# Mutating a minibinder against a DinB family protein

The target is a DinB family protein from a Chloroflexota bacterium.

Target sequence: MRSMVDHPSVRDRLAAAPAALASAAHAAPQEPPAPGEWTPTEIVRHLIAVEEEVWHRRLGQLQTEEHPRWRWVEPGQWLGAPGATLDDVLATYADLRASTLAILDDLGPDVWVRTGTHDTFGVLDVAGLMTVAADHDDEHLASLRR

Starting binder sequence: LRERIRRSFTERLAKVRALYEEKSERYVEKKEELTEEEKEGLRERHAERREEREERLLGKYEAVLEEVEDEERFERAEAKLRRLAVAAAMGPPQ

Co-folded model of the target and the binder:
């Protein structure tokens, strides 16, 4: 089997995302690219919403439910702290991601083998769920770097 | 073995496309402040981004295929494709 050392761990990807997002968001134009499109601040507000409504919620369900079932969800933007600057929302996102990592570090081995089922995409365990989170971060990083 | 993975990818791509199109339609419909011309422009940009995302998924699929040499690696490839499909479907239409 090829060694996992040749690829960053999911935890490493998750831990690196706040700094990568901050760099990409500051480098991007701050105006909407076109009518109806999101600014970098709004993209980060979306990532905050997804962290709370999807990643933290589903990790909690794996801790408390034997086999949670998940439906398709479409979080918008986090509505808290109206008027927050880009730096403010980046800091909020980094704090939430630190909480996610703390949750992962505290999970017992019994939780790591539990699974949930997404109605559309099938079975996910903790590693699978967190891989989705890291890939989702990468999609938004790509959008910011455009 | 490769044919099974190809069929699985085709089915997942179709699901991702359908979810993205539905998401795009709902997003545009909620933009009451936009003119119909601006809404049409937004739909066109969403379609272009969907195509770009599909191209990236195809590239990741080809990379996963290079790792498949036996049944055990097939299971990992399937799980990886499933995760990619979920991630691609979850973002905003942008």
């Amino acid at each position: 089997m090829r060694s996992m050392v040749d690829h960053p761990s999911v935890r490493d990807r998750l831990a690196a995302a706040p700094a990568a997002l901050a760099s990409a968001a500051h480098a991007a134009p701050q105006e909407p690219p076109a009518p109806g499109e999101w600014t970098p601040t709004e993209i980060v507000r979306h990532l905050i919403a997804v962290e709370e409504e999807v990643w933290h919620r589903r990790l909690g369900q794996l801790q408390t439910e034997e086999h949670p079932r998940w439906r398709w969800v479409e979080p918008g933007q986090w509505l808290g702290a109206p008027g927050a600057t880009l730096d403010d929302v980046l800091a909020t996102y980094a704090d939430l991601r630190a909480s996610t990592l703390a949750i992962l570090d505290d999970l017992g081995p019994d939780v790591w083998v539990r699974t949930g089922t997404h109605d559309t995409f099938g079975v996910l365990d903790v590693a699978g769920l967190m891989t989705v989170a890291a890939d989702h971060d990468d999609e938004h990083l790509a959008s910011l770097r455009r | 073995l490769r044919e099974r993975i190809r069929r699985s990818f085709t089915e997942r791509l179709a699901k991702v496309r359908a979810l993205y199109e539905e998401k795009s339609e709902r997003y545009v419909e909620k933009k009451e402040e936009l003119t119909e011309e601006e809404k049409e422009g937004l739909r066109e940009r969403h379609a272009e981004r969907r195509e770009e995302r599909e191209e990236r998924l195809l590239g990741k699929y080809e990379a996963v295929l290079e790792e498949v040499e036996d049944e055990e690696r097939f299971e990992r490839a399937e799980a990886k494709l499933r995760r990619l499909a979920v991630a691609a479907a979850m973002g905003p239409p942008q």

All structures and outcomes here are computed rather than measured, with binding predicted from how a model scores the interface.

## The helices and the C-terminal loop

Q: What does A85F, in the binder's third helix, do to the starting design?

A: Predicted binding stays about the same, so the starting design remains the baseline. Alanine only grazes target F121, and the much larger phenylalanine does no more.

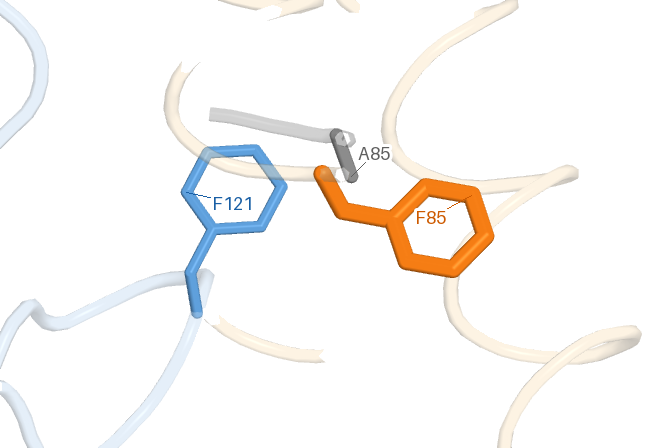
A85F beside target F121, with the old side chain in gray, the new one in orange and the target in blue. Only one of the repeated predictions is pictured each time, with dashes for its possible hydrogen bonds; some don't hold up in repeat predictions, and the text doesn't count them.

Q: Does R17K, in the first helix, make a difference?

A: The score hardly moves, and R17 stays. Both side chains are positive, and neither keeps up any contact with the target.

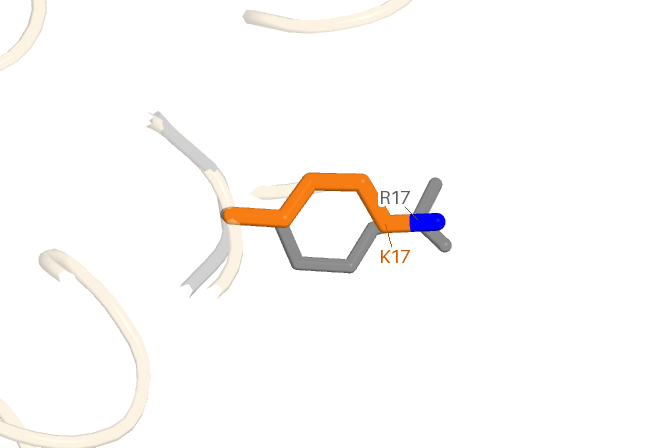
R17K, with no target residue close enough to draw.

Q: What follows from G91A, which adds a methyl group to the binder's C-terminal loop?

A: The modelled interface improves, and A91 enters the baseline. Glycine brushes target H46, H136 and H140, whereas alanine rests against target E139. The added packing, or a less flexible loop, may outweigh the loss of binder Q94's hydrogen bond to the backbone of target W38.

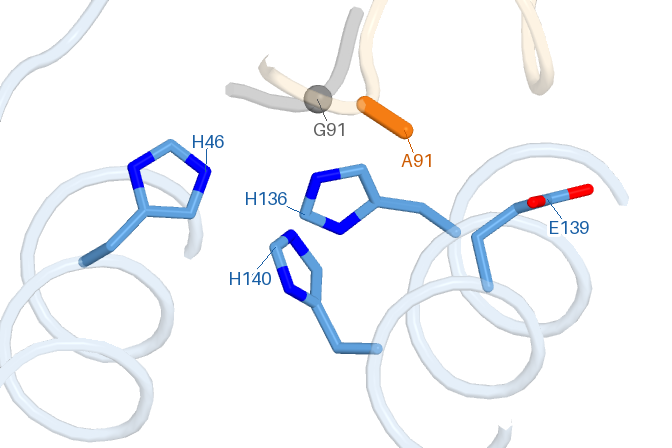
G91A among target H46, H136, E139 and H140.

Q: How do K23I in the first helix and R45A in the second fare together?

A: They bring a predicted loss, and neither is kept. Isoleucine lies against target W72 and E74, as lysine does. Alanine touches target E37 but gives up arginine's salt bridge to it, along with packing against target A34 and a hydrogen bond to the backbone of target P35. That makes R45A the likelier cause, though this round cannot separate the mutations.

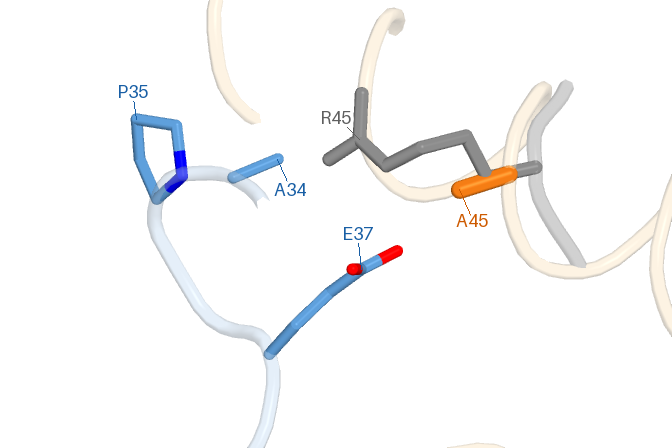
R45A with target A34, P35 and E37.

Q: Can lysine stand in for arginine in the first helix, as R26K?

A: The two are about level by the score, and the baseline keeps R26. The shorter lysine loses the salt bridge to target E74, and binder R45 loses its hydrogen bond to target P35. Both appear dispensable in this design.

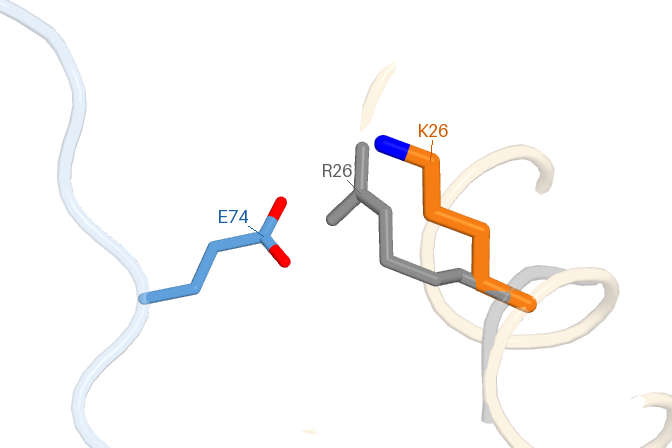
R26K near target E74.

Q: What about V16F, which puts an aromatic ring on the first helix?

A: This is a better predicted binder, and F16 is carried forward. Neither residue has a lasting target contact, so direct contacts do not explain the gain. Elsewhere, binder A87 meets target H136 and binder A91 meets target H140, perhaps because the ring alters how the helices sit.

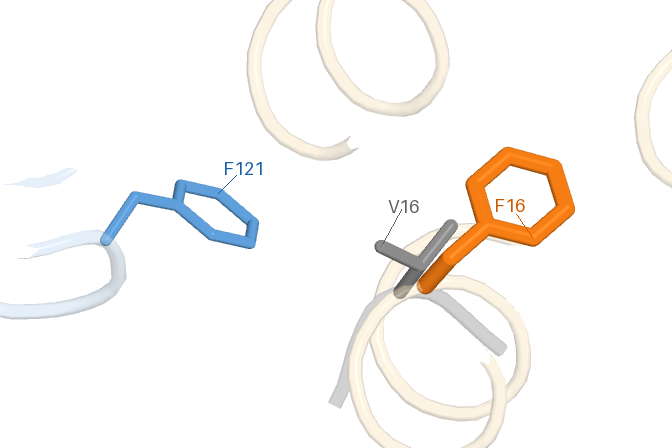
V16F with target F121.

## Around the target's tryptophans and histidines

Q: How does the first helix respond to K23H?

A: Predicted binding is weaker, so K23 remains. Lysine leans on target E74, while histidine both packs and hydrogen bonds with target W72 and E74. Binder R82, meanwhile, loses touch with target G122. The richer local contacts do not account for the decline.

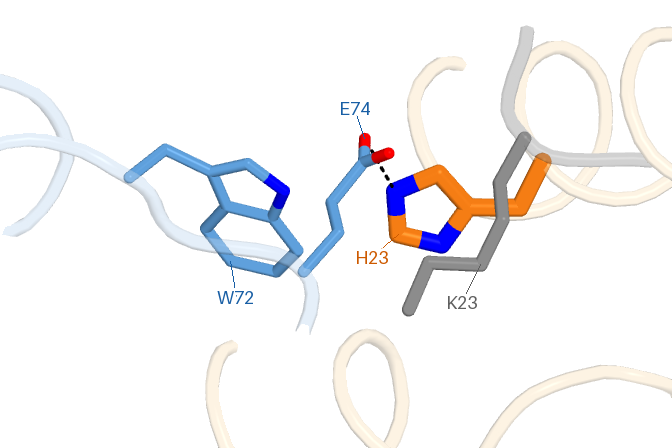
K23H beside target W72 and E74.

Q: What happens when A91V places a branched side chain in the C-terminal loop?

A: The modelled interface deteriorates, and alanine stays. In this baseline alanine touches target H140. Valine also reaches target H136 and E139, but binder A87 parts from H136. The extra bulk may crowd this polar patch and displace its neighbours.

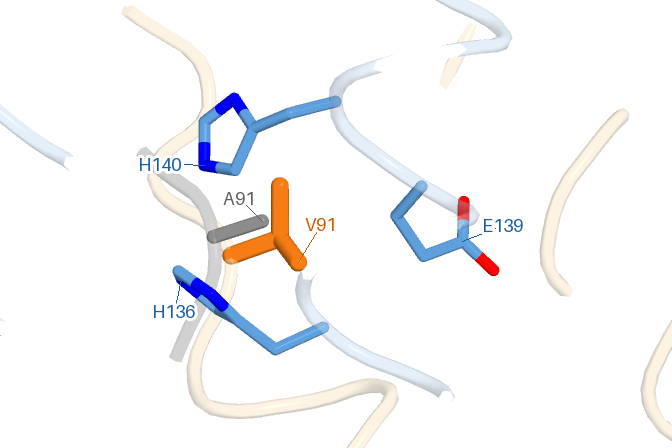
A91V against target H136, E139 and H140.

Q: Does M90L, a swap of hydrophobic residues in the third helix, matter?

A: The mutant is inferior by the score and is set aside. Methionine reaches target V54, W55 and W72. Leucine keeps only the tryptophans, and binder A87 again loses target H136. Methionine's long, flexible chain probably follows this surface more closely than a branched one can.

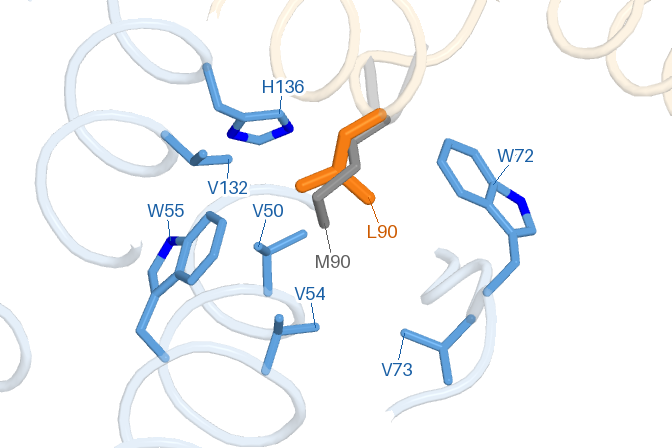
M90L among target residues including V54, W55, W72 and H136.

## The target's loops at P35, F121 and W72, and its histidine patch

Q: L42I only moves a branch point in the second helix, so what is its effect?

A: It brings a large predicted loss, and L42 is retained. Leucine fits against target G36 and E37, while isoleucine merely skims target P35 and G36. Binder L34 and E38 also come away from P35. This loop seems to need a particular shape as well as a hydrophobic partner.

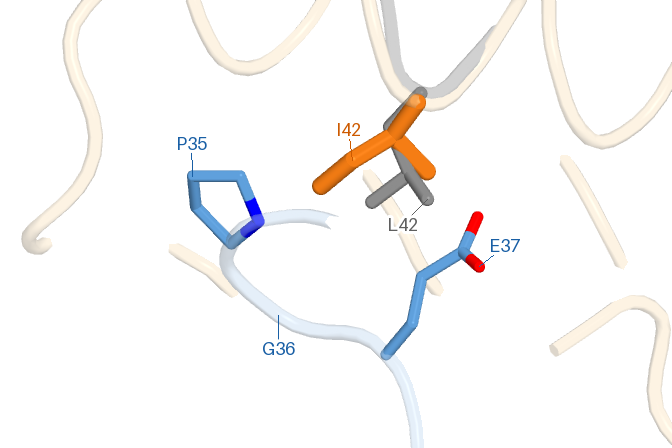
L42I alongside target P35, G36 and E37.

Q: What comes of pairing K15E in the first helix with V86I in the third?

A: Predicted binding is stronger, and both join the baseline. Lysine's faint contact with target T120 disappears with glutamate. Valine touches target F121 and V132, whereas the larger isoleucine spans target W72, T120 and F121. Binder M90 gains target H136, although binder L19, R82 and A87 give up some packing. A closer fit to the aromatic rings is plausible, but neither mutation is tested alone.

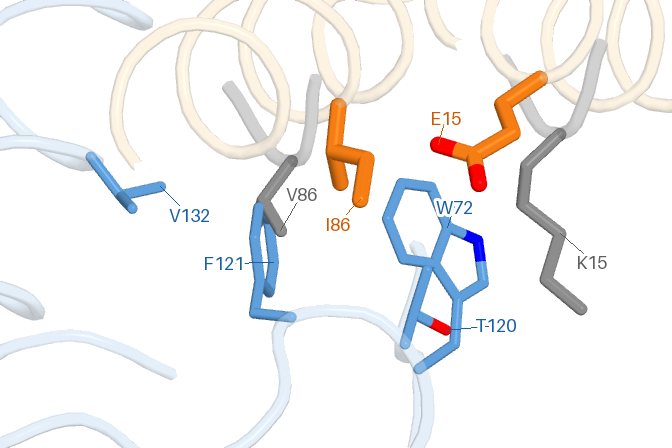
V86I and K15E, with target W72, T120, F121 and V132.

Q: What if A91G now returns the C-terminal loop to its starting sequence?

A: The prediction is essentially unchanged, and A91 stays. Glycine trades alanine's packing against target H140 for glancing contacts, and binder Q94 loses a backbone hydrogen bond with target W38. There may be compensation, since binder K23 forms a salt bridge with target E74 and binder R83 and M90 reach target F121.

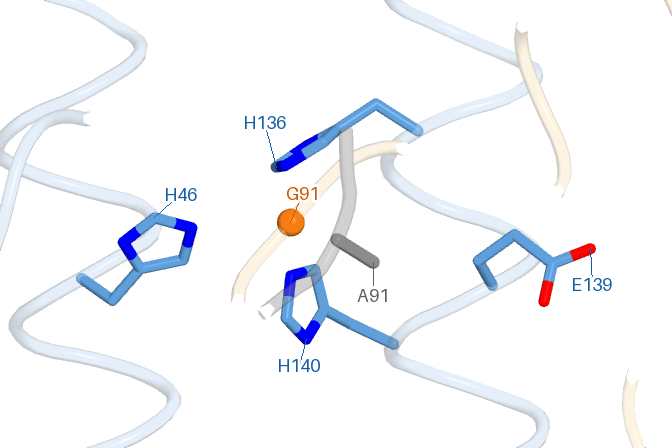
A91G with target H46, H136, E139 and H140.

Q: How does K23H fare in the first helix of the present baseline?

A: This time it is superior by the score, and H23 is adopted. Lysine touches target E74, while the histidine ring lies against target W72 as well. Binder Y27 gains packing and a hydrogen bond with target W38, and binder K31 meets target G36, though binder A87 and M90 shed some contacts. Only K15E and V86I distinguish this round from the earlier attempt, so histidine's value appears to depend on one or both.

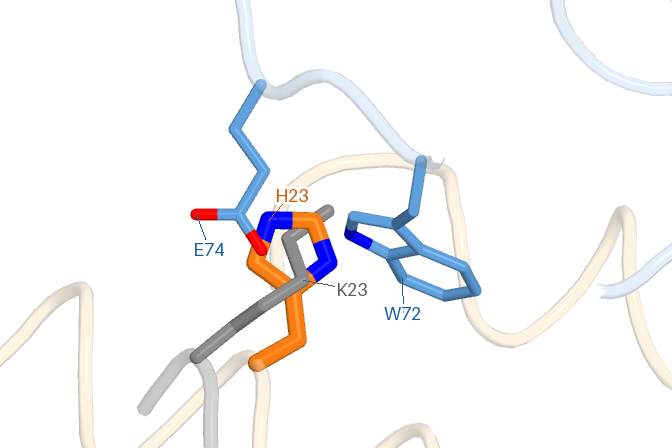
K23H with target W72 and E74.

## The target's acidic residues and their neighbours

Q: What results from R56M in the second helix together with R82H in the third?

A: The design is a far poorer predicted binder, and both arginines stay. Binder R56 forms a salt bridge with target E139 and touches target A142, while binder R82 hydrogen bonds to the backbone of target T120 and F121. The mutant cannot be placed reliably on the target. Neutral methionine and short histidine are unlikely to reproduce those polar links, but either mutation could be responsible.

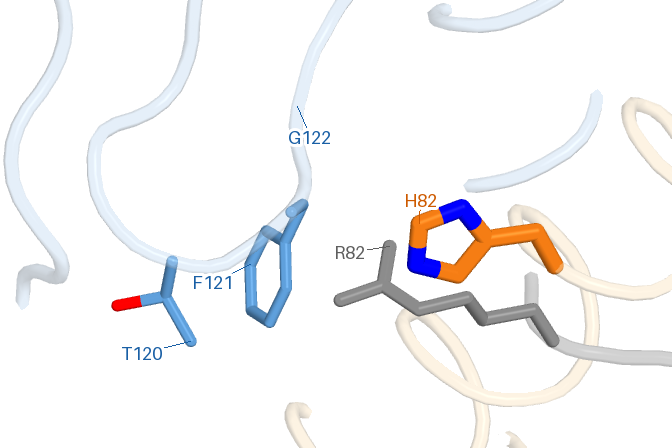
R82H near target T120, F121 and G122.

Q: And what of R45M alone, in the second helix?

A: Predicted binding is much weaker, and the mutation is dropped. Arginine lies along target A34 and E37, pairs with the charge of E37 and hydrogen bonds to the backbone of target P35. With methionine, the model finds no dependable arrangement of the complex, suggesting that a long chain without the charged tip is insufficient.

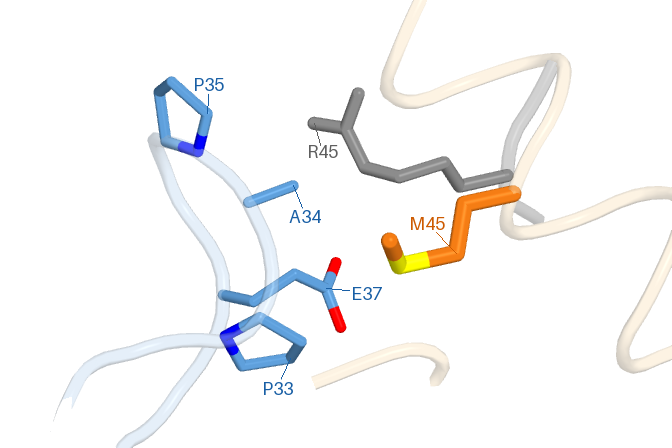
R45M with target P33, A34, P35 and E37.

Q: How does the C-terminal loop take a polar side chain, with A91N?

A: The modelled interface deteriorates sharply, so A91 remains. Alanine here rests on target E139, whereas asparagine packs and hydrogen bonds with target H136 and H140. Binder Y27 loses its hydrogen bond to target W38. As with valine, a larger residue may gain local contacts at the expense of the overall fit.

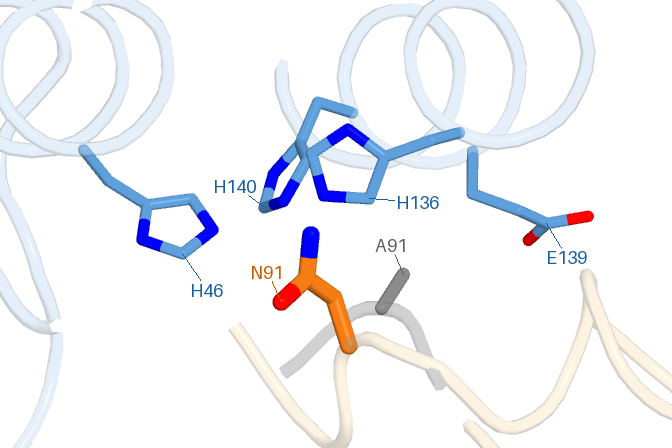
A91N among target H46, H136, E139 and H140.

Q: What does tyrosine offer the second helix in R45Y?

A: It is far inferior by the score, and R45 is kept. Tyrosine covers target P33, A34 and E37 and hydrogen bonds to target R146, but lacks arginine's salt bridge to E37 and its bond to the backbone of target P35. Binder R49 loses its own bridge to E37. New hydrogen bonds from binder K31 and binder H46 apparently cannot replace the charge pairing.

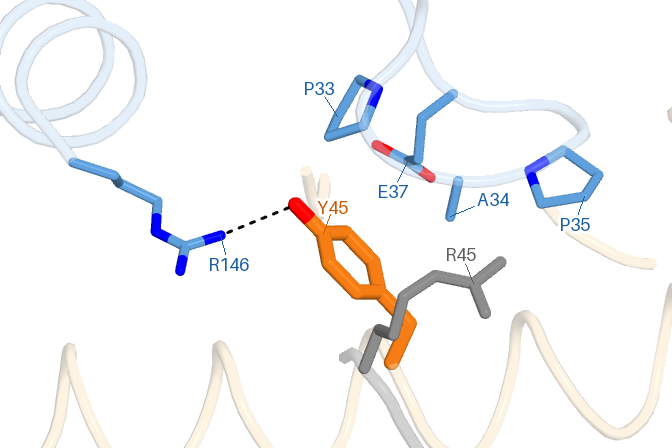
R45Y with target P33, A34, P35, E37 and R146.

Q: Does L84F, in the third helix, change the prediction?

A: It gives a predicted loss and is not retained. Leucine only just reaches target D135, while phenylalanine presses against it. Binder R45 loses its hydrogen bond to target P35, and binder Q94 leaves target E37. A nonpolar ring is probably a poor partner for a carboxylate and may shift the binder.

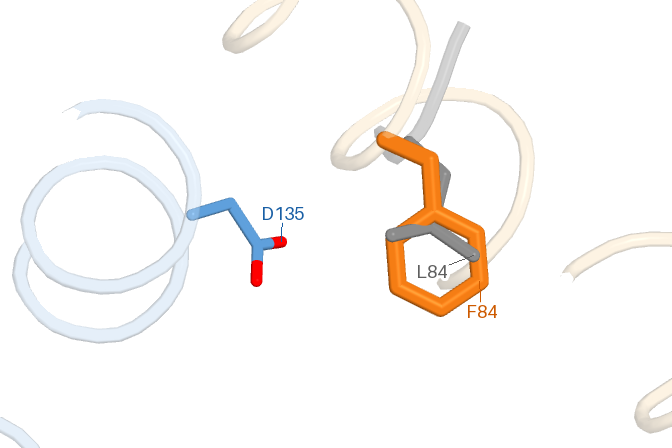
L84F beside target D135.

Q: What happens when L19E puts a negative charge on the first helix?

A: Predicted binding is far weaker, and L19 stays. Leucine sits against target W72, whereas glutamate meets target T120 instead. Binder R82 and I86 lose their contacts with T120, and binder R56 leaves target A142, although binder A87 gains some packing. Taking a hydrophobic partner from the tryptophan and disturbing the T120 loop are the likely costs.

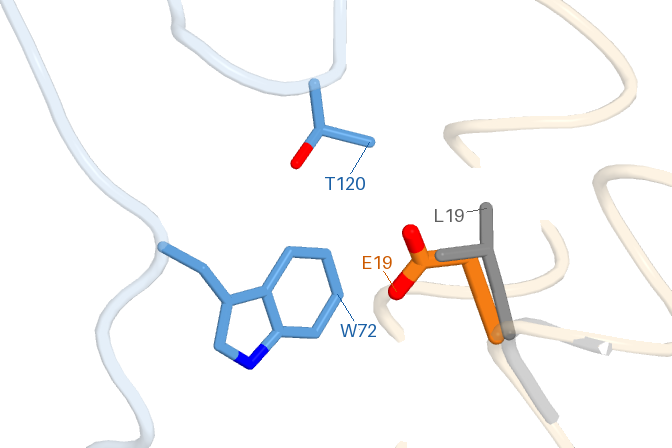
L19E with target W72 and T120.

## The whole interface

The best design carries K15E, V16F, K23H, V86I and G91A. It is a far better predicted binder than the start, and its interface is modelled with confidence.

Final binder sequence: LRERIRRSFTERLAEFRALYEEHSERYVEKKEELTEEEKEGLRERHAERREEREERLLGKYEAVLEEVEDEERFERAEAKLRRLAIAAAMAPPQ

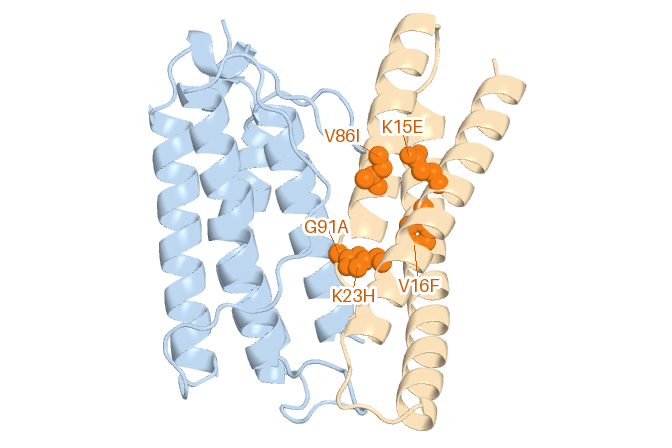
The final complex, with the target in pale blue, the binder in pale orange and the side chains that differ from the start as orange spheres.

The predictions favor arginines facing the target's acidic residues. The clearest case is binder R45 at target E37, where methionine and tyrosine both fare badly. Binder R49 also pairs with E37, binder R53 and R56 pair with target E139, and binder R82 holds the backbone of target T120 and F121. R56 and R82 are tested only together, and R49 and R53 not at all.

They also favor hydrophobic side chains of particular shapes: binder L42 at target G36, L19 at target W72, and M90 at target W72 and F121. Binder I86 is favored in combination with E15, H23 only with that pair present, and F16 despite having no lasting target contact. Binder position 91 does best small, as alanine or glycine.

The changes they disfavor are a negative charge at binder position 19, isoleucine at 42, loss of the positive charge at 45, phenylalanine at 84, leucine at 90, and valine or asparagine at 91, even where the new side chain makes more contacts than the old.